# Nanobody variants against a SprT-like protein

The target is a SprT-like domain-containing protein from Prevotellaceae.

Target sequence: MKVTLEYVERKFAEFNDLMFEGKLKPLPFRLSRARTFLGMVRYKRKRKLFGGWHYSDFQFVISCLYDMPENEVEDTIIHEMIHYWIFSNQMQDNKPHGNLFCGKMEEINRRFGRHLTVTHTKTEADLSNDREIRRHLICISKIKDSDVLGITIASKTKLFMLWDELPKVRQVAECAWYVSTDPFFNRFPRASSLKIYRISKEDLDAHRHDFKPLVRMGDTIMVGRQ

Starting nanobody, numbered sequentially along its chain: EVQLVESGGGLVQPGGSLRLSCAASGFTVSSRAMSWVRQAPGKGLEWIGTIYTSGNTKYNPSLKSLVTISRDNSKNTLYLQMNSLRAEDTATYYCAAARNPDDSDIIVIFFYWGQGTTVTVSS

Structure prediction before any mutation:
């Protein structure tokens, strides 16, 4: 769906009445195109004279970058309302998703049949909407005694380390290196260490048409033909 | 469109010298890191050396005393000078270019390379 300020304000008011007894005060709402979060409550804090924190200057921020189902937008809004409830009532949780957060989340899930979680896990729709063109340095691994395929996306600075070490992994039968700009591969993290992620043969075959092989000569890399 | 065309290969006697040329189009030879590589018959690719946008060069240590990489910006051409040629220098020689102007990184990836020119050193 398309997320608007009017929508966020309306849903905040609706959920405030249903889940927070109407007691959450209105605050500034903002849309963001940031890729690092789905929702956020911003605030200032000051140390109190005799311990603890005083929270103020709240801002309620929802991402408008992703085309998400309405139920996922609603869950994002509710999730951030739980944070706002904690901070605006000057409560002290033992961690950001601590006992107070989880307690309220579980109450809401039970009372309203929702499936709130402590994390804003990106959905398949979120991943599909990341269309930024990036150059990916890709290792495809074949796993011994299986048809399982692995993928590693290398940062440029880690390319040689991963090139040398991936073939030594006990479970790996074969490795091959490629470059691609297919946005599908944006969903994989760039490895800073020796990690291999699963990829289905179907997904790989659907997205490998622009693969070009990498040819290594010591500390020099060339992009091969086809 | 980036294109690289190698020339200057042929038959040469042991101890001889040869200069290979790489005519570039679609970019200025000083604007990207460029390399020479070779492939002997039945062997893998061997890096010869790289010239960076700064004009600094790096060479394969085993070839350093025998080769010189240079460029002529007015002709948009990269050169490989080879001296004291031996039978083991028989190979197809390729020039290669980086995709982007940024050559400050230790790892440069060469996206473009030419068709090659063949050098045969025969006694």
């Amino acid at each position: 769906m398309k997320v608007t300020l009017e929508y966020v304000e309306r849903k905040f008011a609706e959920f405030n009445d249903l889940m927070f007894e109407g007691k959450l005060k209105p605050l500034p709402f903002r849309l963001s195109r940031a890729r690092t979060f789905l929702g956020m409550v911003r605030y200032k804090r000051k140390r109190k004279l005799f311990g603890g924190w005083h929270y103020s200057d709240f801002q309620f921020v929802i991402s408008c970058l992703y085309d998400m189902p309405e139920n996922e937008v609603e869950d994002t809004i509710i999730h951030e309302m739980i944070h706002y409830w904690i901070f605006s009532n000057q409560m002290q949780d033992n961690k950001p998703h601590g006992n107070l957060f989880c307690g309220k989340m579980e109450e809401i899930n039970r009372r309203f049949g929702r499936h709130l979680t402590v994390t804003h896990t990106k959905t398949e729709a979120d991943l599909s909407n990341d269309r930024e063109i990036r150059r990916h340095l890709i290792c495809i691994s074949k796993i011994k005694d299986s048809d399982v395929l692995g993928i590693t996306i290398a940062s440029k600075t880690k390319l040689f380390m991963l090139w040398d070490e991936l073939p030594k992994v006990r479970q790996v039968a074969e490795c091959a290196w490629y470059v691609s700009t297919d946005p599908f591969f944006n969903r994989f993290p760039r490895a800073s260490s020796l990690k291999i992620y699963r990829i289905s043969k179907e997904d790989l075959d659907a997205h490998r048409h622009d693969f070009k092989p990498l040819v290594r000569m010591g500390d020099t890399i060339m992009v091969g033909r086809q | 469109e980036v294109q690289l065309v190698e020339s200057g290969g042929g038959l040469v006697q042991p101890g001889g010298s040869l200069r290979l040329s790489c005519a570039a189009s679609g970019f200025t030879v000083s604007s990207r890191a460029m390399s020479w590589v070779r492939q002997a018959p039945g062997k893998g690719l061997e890096w010869i050396g790289t010239i960076y946008t700064s004009g600094n060069t790096k060479y394969n240590p085993s070839l350093k005393s025998l080769v010189t990489i240079s460029r002529d910006n007015s002709k948009n051409t990269l050169y490989l000078q080879m001296n004291s040629l031996r039978a083991e220098d028989t190979a197809t020689y390729y020039c290669a270019a980086a995709r982007n102007p940024d050559d400050s990184d230790i790892i440069v990836i060469f996206f473009y390379w030419g068709q090659g020119t063949t050098v045969t050193v025969s006694s």

All structures and binding outcomes here are computed predictions, not measurements.

## Round 1

Problem: The starting binder has no reliably placed pose. What does I107P, in its CDR3 loop, do?

Solution: It comes out far ahead in the prediction and becomes the reference. P107 rests against target K156 and F160, and its backbone hydrogen-bonds to K156. Proline's ring probably holds the loop in a shape suited to this helix.

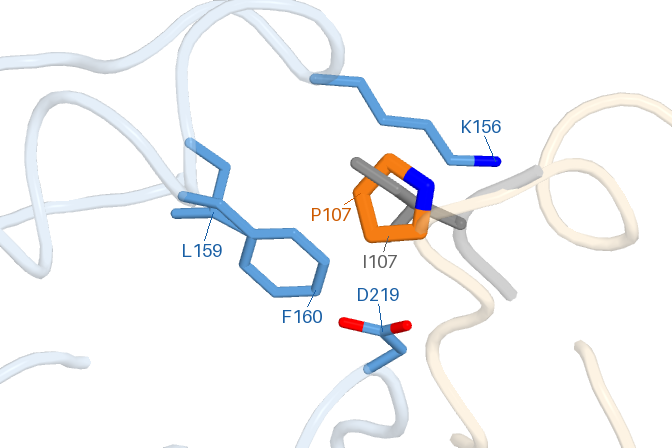
I107P, with the old side chain gray, the new one orange, and target K156, L159 and F160 blue. In every panel, a dashed line is a polar contact in that particular model; only those that persist from model to model count as bonds in the text.

## Round 2

Problem: In CDR3, F110 lies against target T220 and M222 and forms backbone hydrogen bonds with I221 and V223. How does F110Y fare?

Solution: The prediction puts it far behind. Y110 keeps those contacts, although binder D105 loses its backbone bond to target K156. The contacts alone do not explain so large a drop.

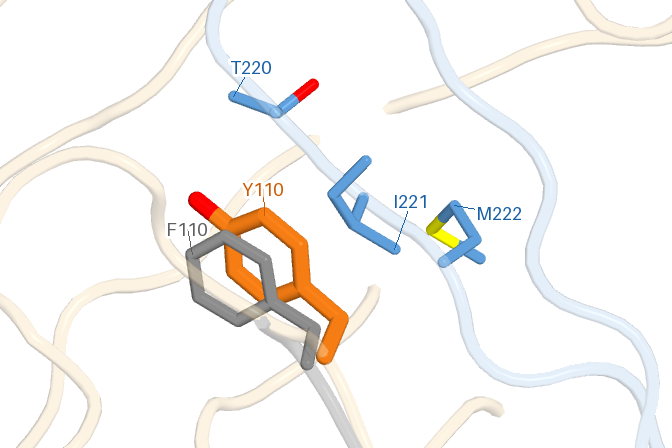
F110Y beside target T220, I221 and M222.

## Round 3

Problem: CDR3 residue I109 touches the hydrophobic target residues L137 and I221. What follows from I109R?

Solution: It finishes about level, and the reference stays. The binder shifts, exchanging those contacts for backbone bonds from R109 to target I221 and V223, which may compensate.

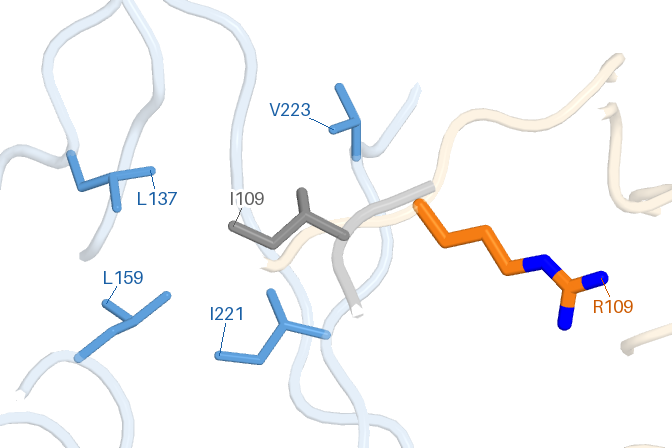
I109R among target L137, I221 and V223.

## Round 4

Problem: What if I109M puts methionine against target L137 and I221?

Solution: This variant comes out behind. M109 keeps both partners and reaches target L214, but binder framework residues V37 and W47 lose target M217 and T220. The longer side chain may seat the binder less well.

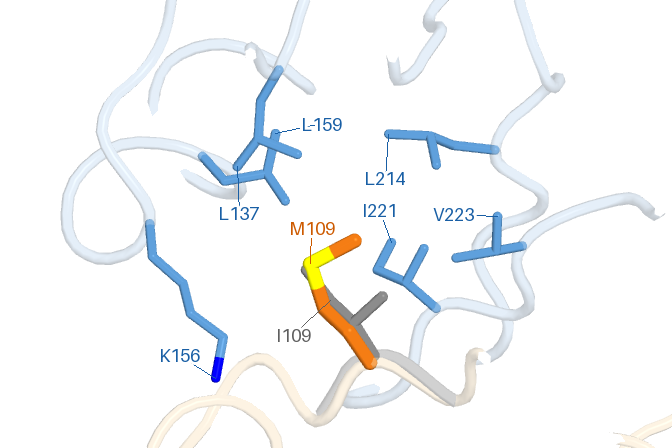
I109M near target L137, L214 and I221, with the old binder overlaid on the new pose.

## Round 5

Problem: D103 in CDR3 only grazes target K156. Does D103I matter?

Solution: The prediction is essentially unchanged, and the change is not kept. I103 finds no lasting partner, suggesting that this side chain contributes little.

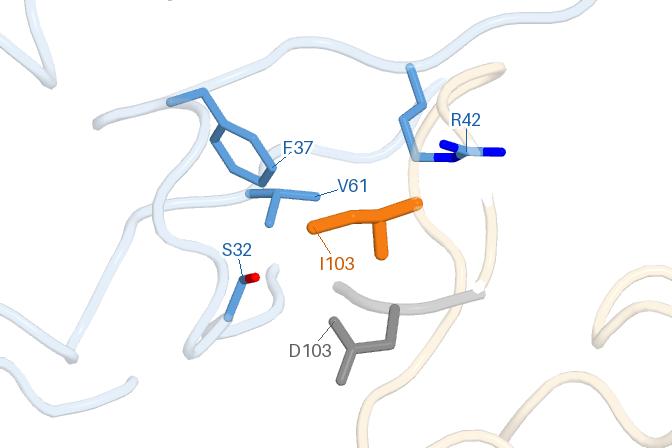
D103I with target S32, F37, R42 and V61, the old binder overlaid on the new pose.

## Round 6

Problem: F111 in CDR3 leans on target R135 and V223. What does F111R do?

Solution: It falls far behind, with no dependable pose predicted. Removing the ring and placing a positive charge beside target R135 are both plausible causes.

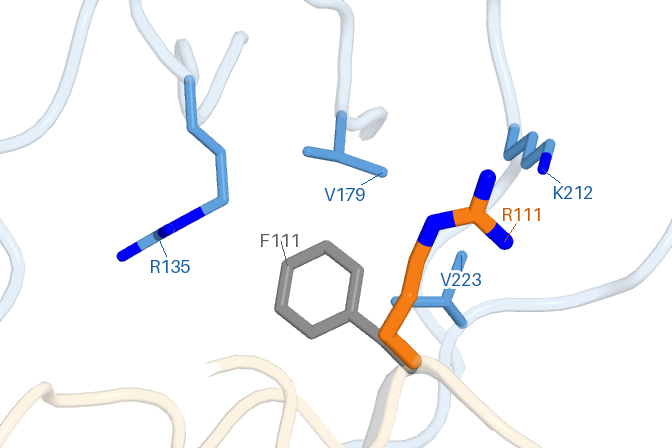
F111R overlaid on the earlier design's pose, near target R135 and V223.

## Round 7

Problem: F110I replaces the binder's ring on target T220 and M222 with a branched side chain. Where does it rank?

Solution: It ranks far behind the reference. The pose moves, and I110 touches target V223 without the earlier backbone bonds. Hydrophobic character alone seems insufficient here.

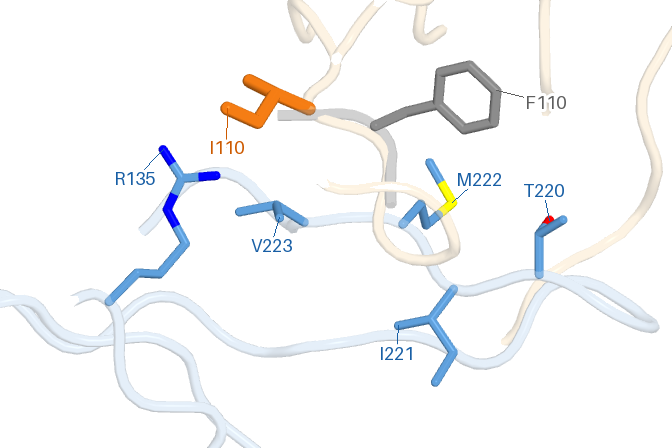
F110I with target T220, M222 and V223.

## Round 8

Problem: F110W offers target T220 and M222 a larger aromatic group. What happens?

Solution: It comes out far behind, and the binder can no longer be placed with confidence. Together with tyrosine and isoleucine, this suggests a site closely matched to phenylalanine's shape.

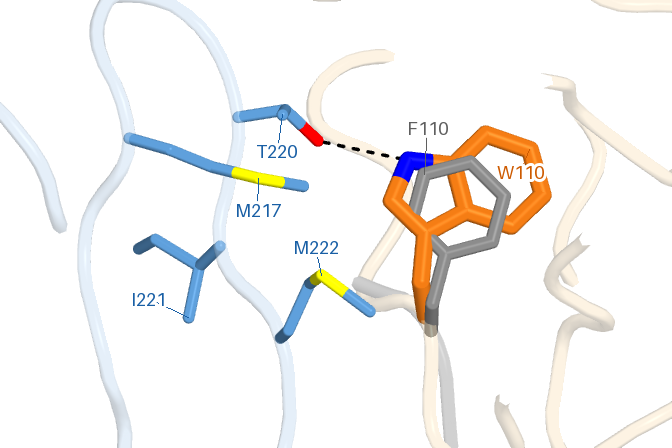
F110W beside target M217, T220 and M222.

## Round 9

Problem: How does I109Y fare where the binder's isoleucine meets target L137 and I221?

Solution: The prediction leaves it far behind, without a trustworthy pose. A rigid ring may be harder to accommodate than flexible arginine or methionine.

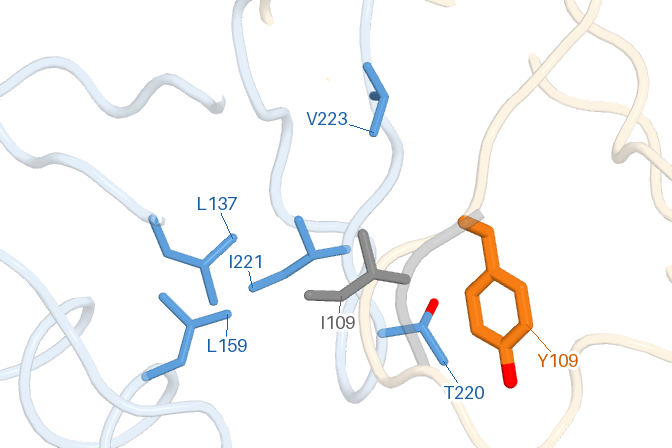
I109Y among target L137, L159 and I221.

## Round 10

Problem: Binder P107 contacts target K156 and F160. What is the effect of P107R?

Solution: Arginine comes out behind. It still touches target F160 and bonds to the backbones of K156 and I221, but framework contacts with target M217 and T220 disappear. The new bonds apparently cannot replace proline's constraint on the loop.

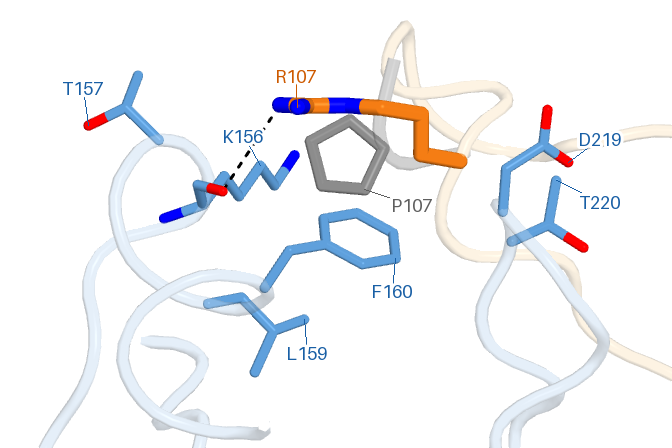
P107R near target K156, F160 and T220.

## Round 11

Problem: F111Y adds a hydroxyl to the binder's ring against target R135 and V223. How does it compare?

Solution: It comes out ahead and joins I107P in the reference. Y111 has the same partners, while binder V37 loses target M217, so the contacts do not explain the gain. A ring with a polar tip may suit the neighboring arginine.

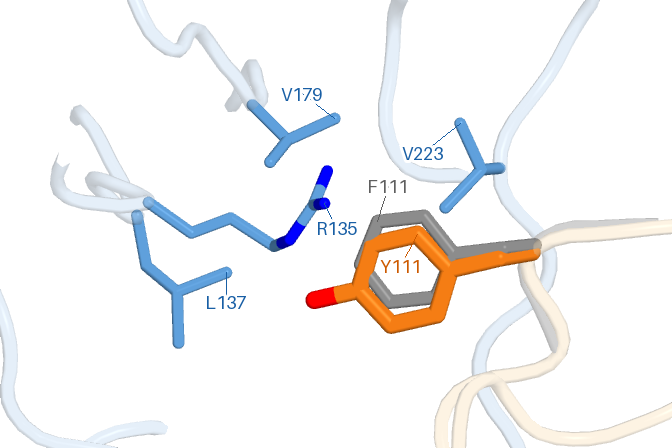
F111Y with target R135, V179 and V223.

## Round 12

Problem: I106 in CDR3 brushes target F160 and D219. What does I106G do?

Solution: The prediction moves it ahead, making it the new reference. G106 lightly touches target K156 and T157. Binder P107 gains target I221 and V37 regains target M217, although binder D105 and V108 lose backbone bonds. Glycine may let the loop settle better around the proline.

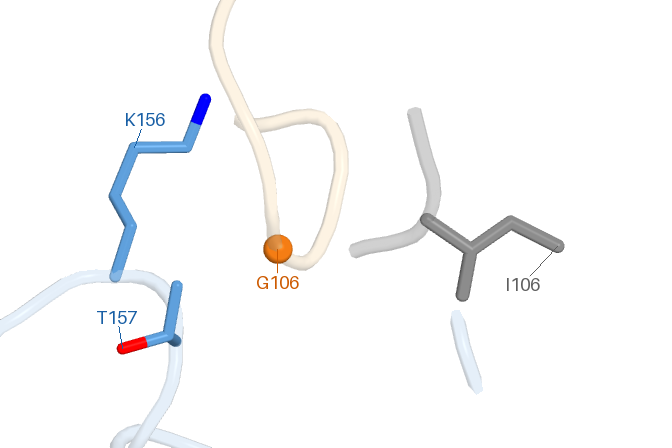
I106G near target K156 and T157, with the old binder overlaid on the new pose.

## Round 13

Problem: Binder P107 now nestles among target K156, L159, F160 and I221. With glycine next door, how does P107I fare?

Solution: It drops far behind. I107 touches target K156 and L159 but loses F160 and I221, and its backbone bond moves to R135. As in the first round, proline's shape appears to matter.

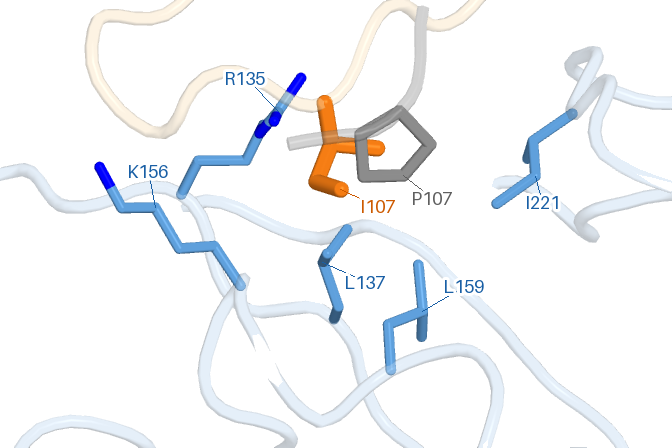
P107I near target R135, K156 and L159, with the old binder overlaid on the new pose.

## Round 14

Problem: F110Q swaps the binder's ring on target T220 and M222 for an amide. What results?

Solution: Glutamine lands far behind in the prediction. In a shifted pose, Q110 touches target V223, and its backbone pairing is gone. The phenyl ring probably helps align the loop with the target strand.

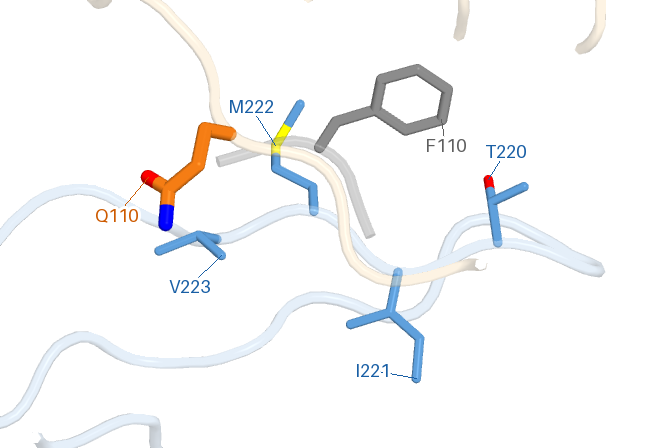
F110Q beside target T220, M222 and V223.

## Round 15

Problem: Binder I109 still rests on target L137 and I221. Where does I109N finish?

Solution: It finishes far behind. The binder shifts, and N109 forms backbone bonds with target I221 and V223. Arginine did likewise and stayed level on an earlier reference, so these bonds do not explain the result. Asparagine may offer too little nonpolar surface.

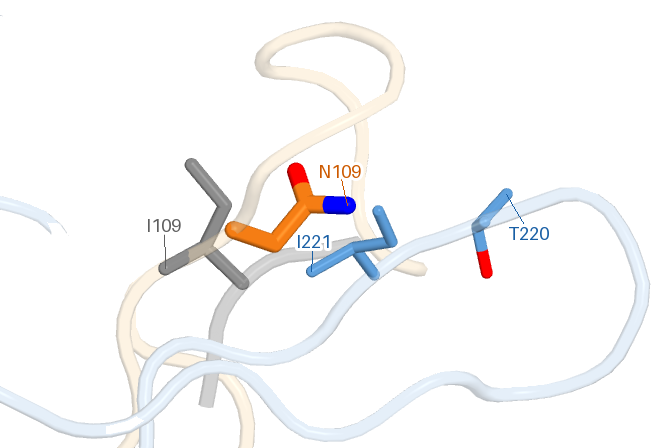
I109N near target T220 and I221, with the old binder overlaid on the new pose.

## Round 16

Problem: Binder Y111 spans target R135 and V223. What does Y111V do?

Solution: Valine comes out behind. It keeps target V223 but loses R135, probably for lack of a broad ring. A new salt bridge from binder D103 to target K156 does not close the gap.

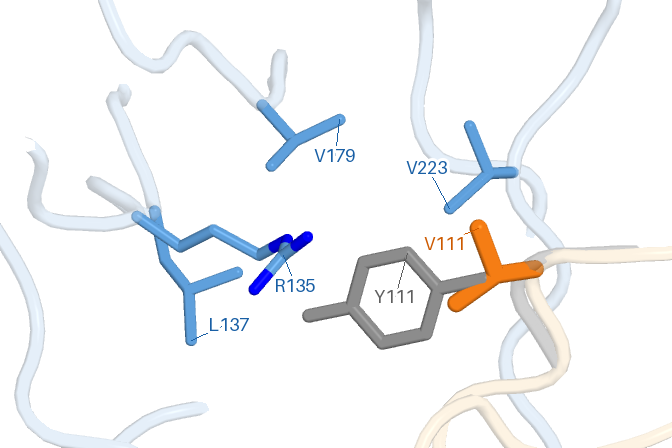
Y111V with target R135 and V223.

## Round 17

Problem: D105 in CDR3 skims target K156 and T157. How does D105L compare?

Solution: The prediction is roughly a tie, so the reference stands. L105 sits against target T157, a contact that seems to add little.

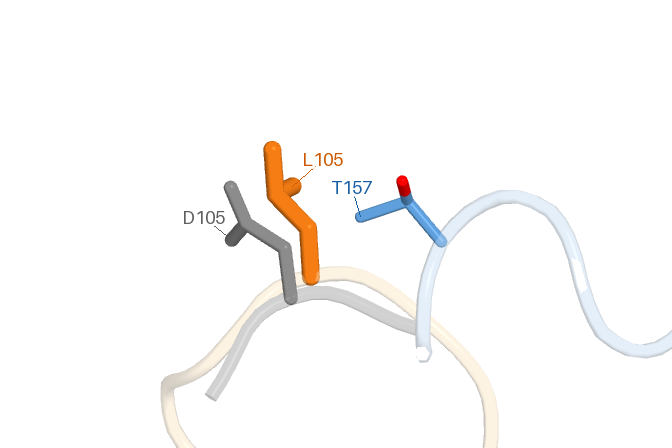
D105L beside target T157.

## What the target wants

The best design carries I106G, I107P and F111Y. It comes out far ahead of the start, with a confidently predicted interface.

Final sequence: EVQLVESGGGLVQPGGSLRLSCAASGFTVSSRAMSWVRQAPGKGLEWIGTIYTSGNTKYNPSLKSLVTISRDNSKNTLYLQMNSLRAEDTATYYCAAARNPDDSDGPVIFYYWGQGTTVTVSS

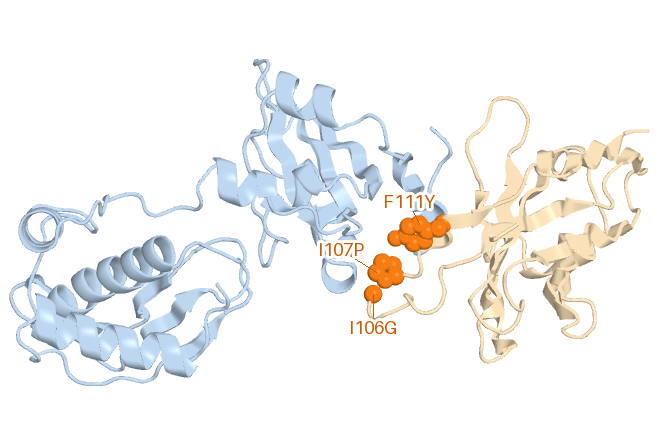
The final complex, with the target pale blue, the binder pale orange and side chains that differ from the start as orange spheres.

The predictions favor a CDR3 that pairs its backbone with target I221 and V223. They prefer proline at binder position 107, against the target helix bearing K156, L159 and F160, and glycine over isoleucine at binder position 106. At 109 they favor isoleucine against target L137 and I221, with arginine level in a shifted pose. Binder position 110 does best with phenylalanine on target T220 and M222, and position 111 with an aromatic ring, preferably tyrosine, on target R135 and V223.

The framework, which was not varied, completes the modelled interface. Binder V37, L45 and W47 gather around target M217, while binder W113 and G114 hydrogen-bond to target R225.

The predictions disfavor isoleucine or arginine at binder position 107; methionine, tyrosine or asparagine at 109; every replacement tried at 110; and arginine or valine at 111. The hydrophobic changes at 103 and 105 bring no predicted benefit.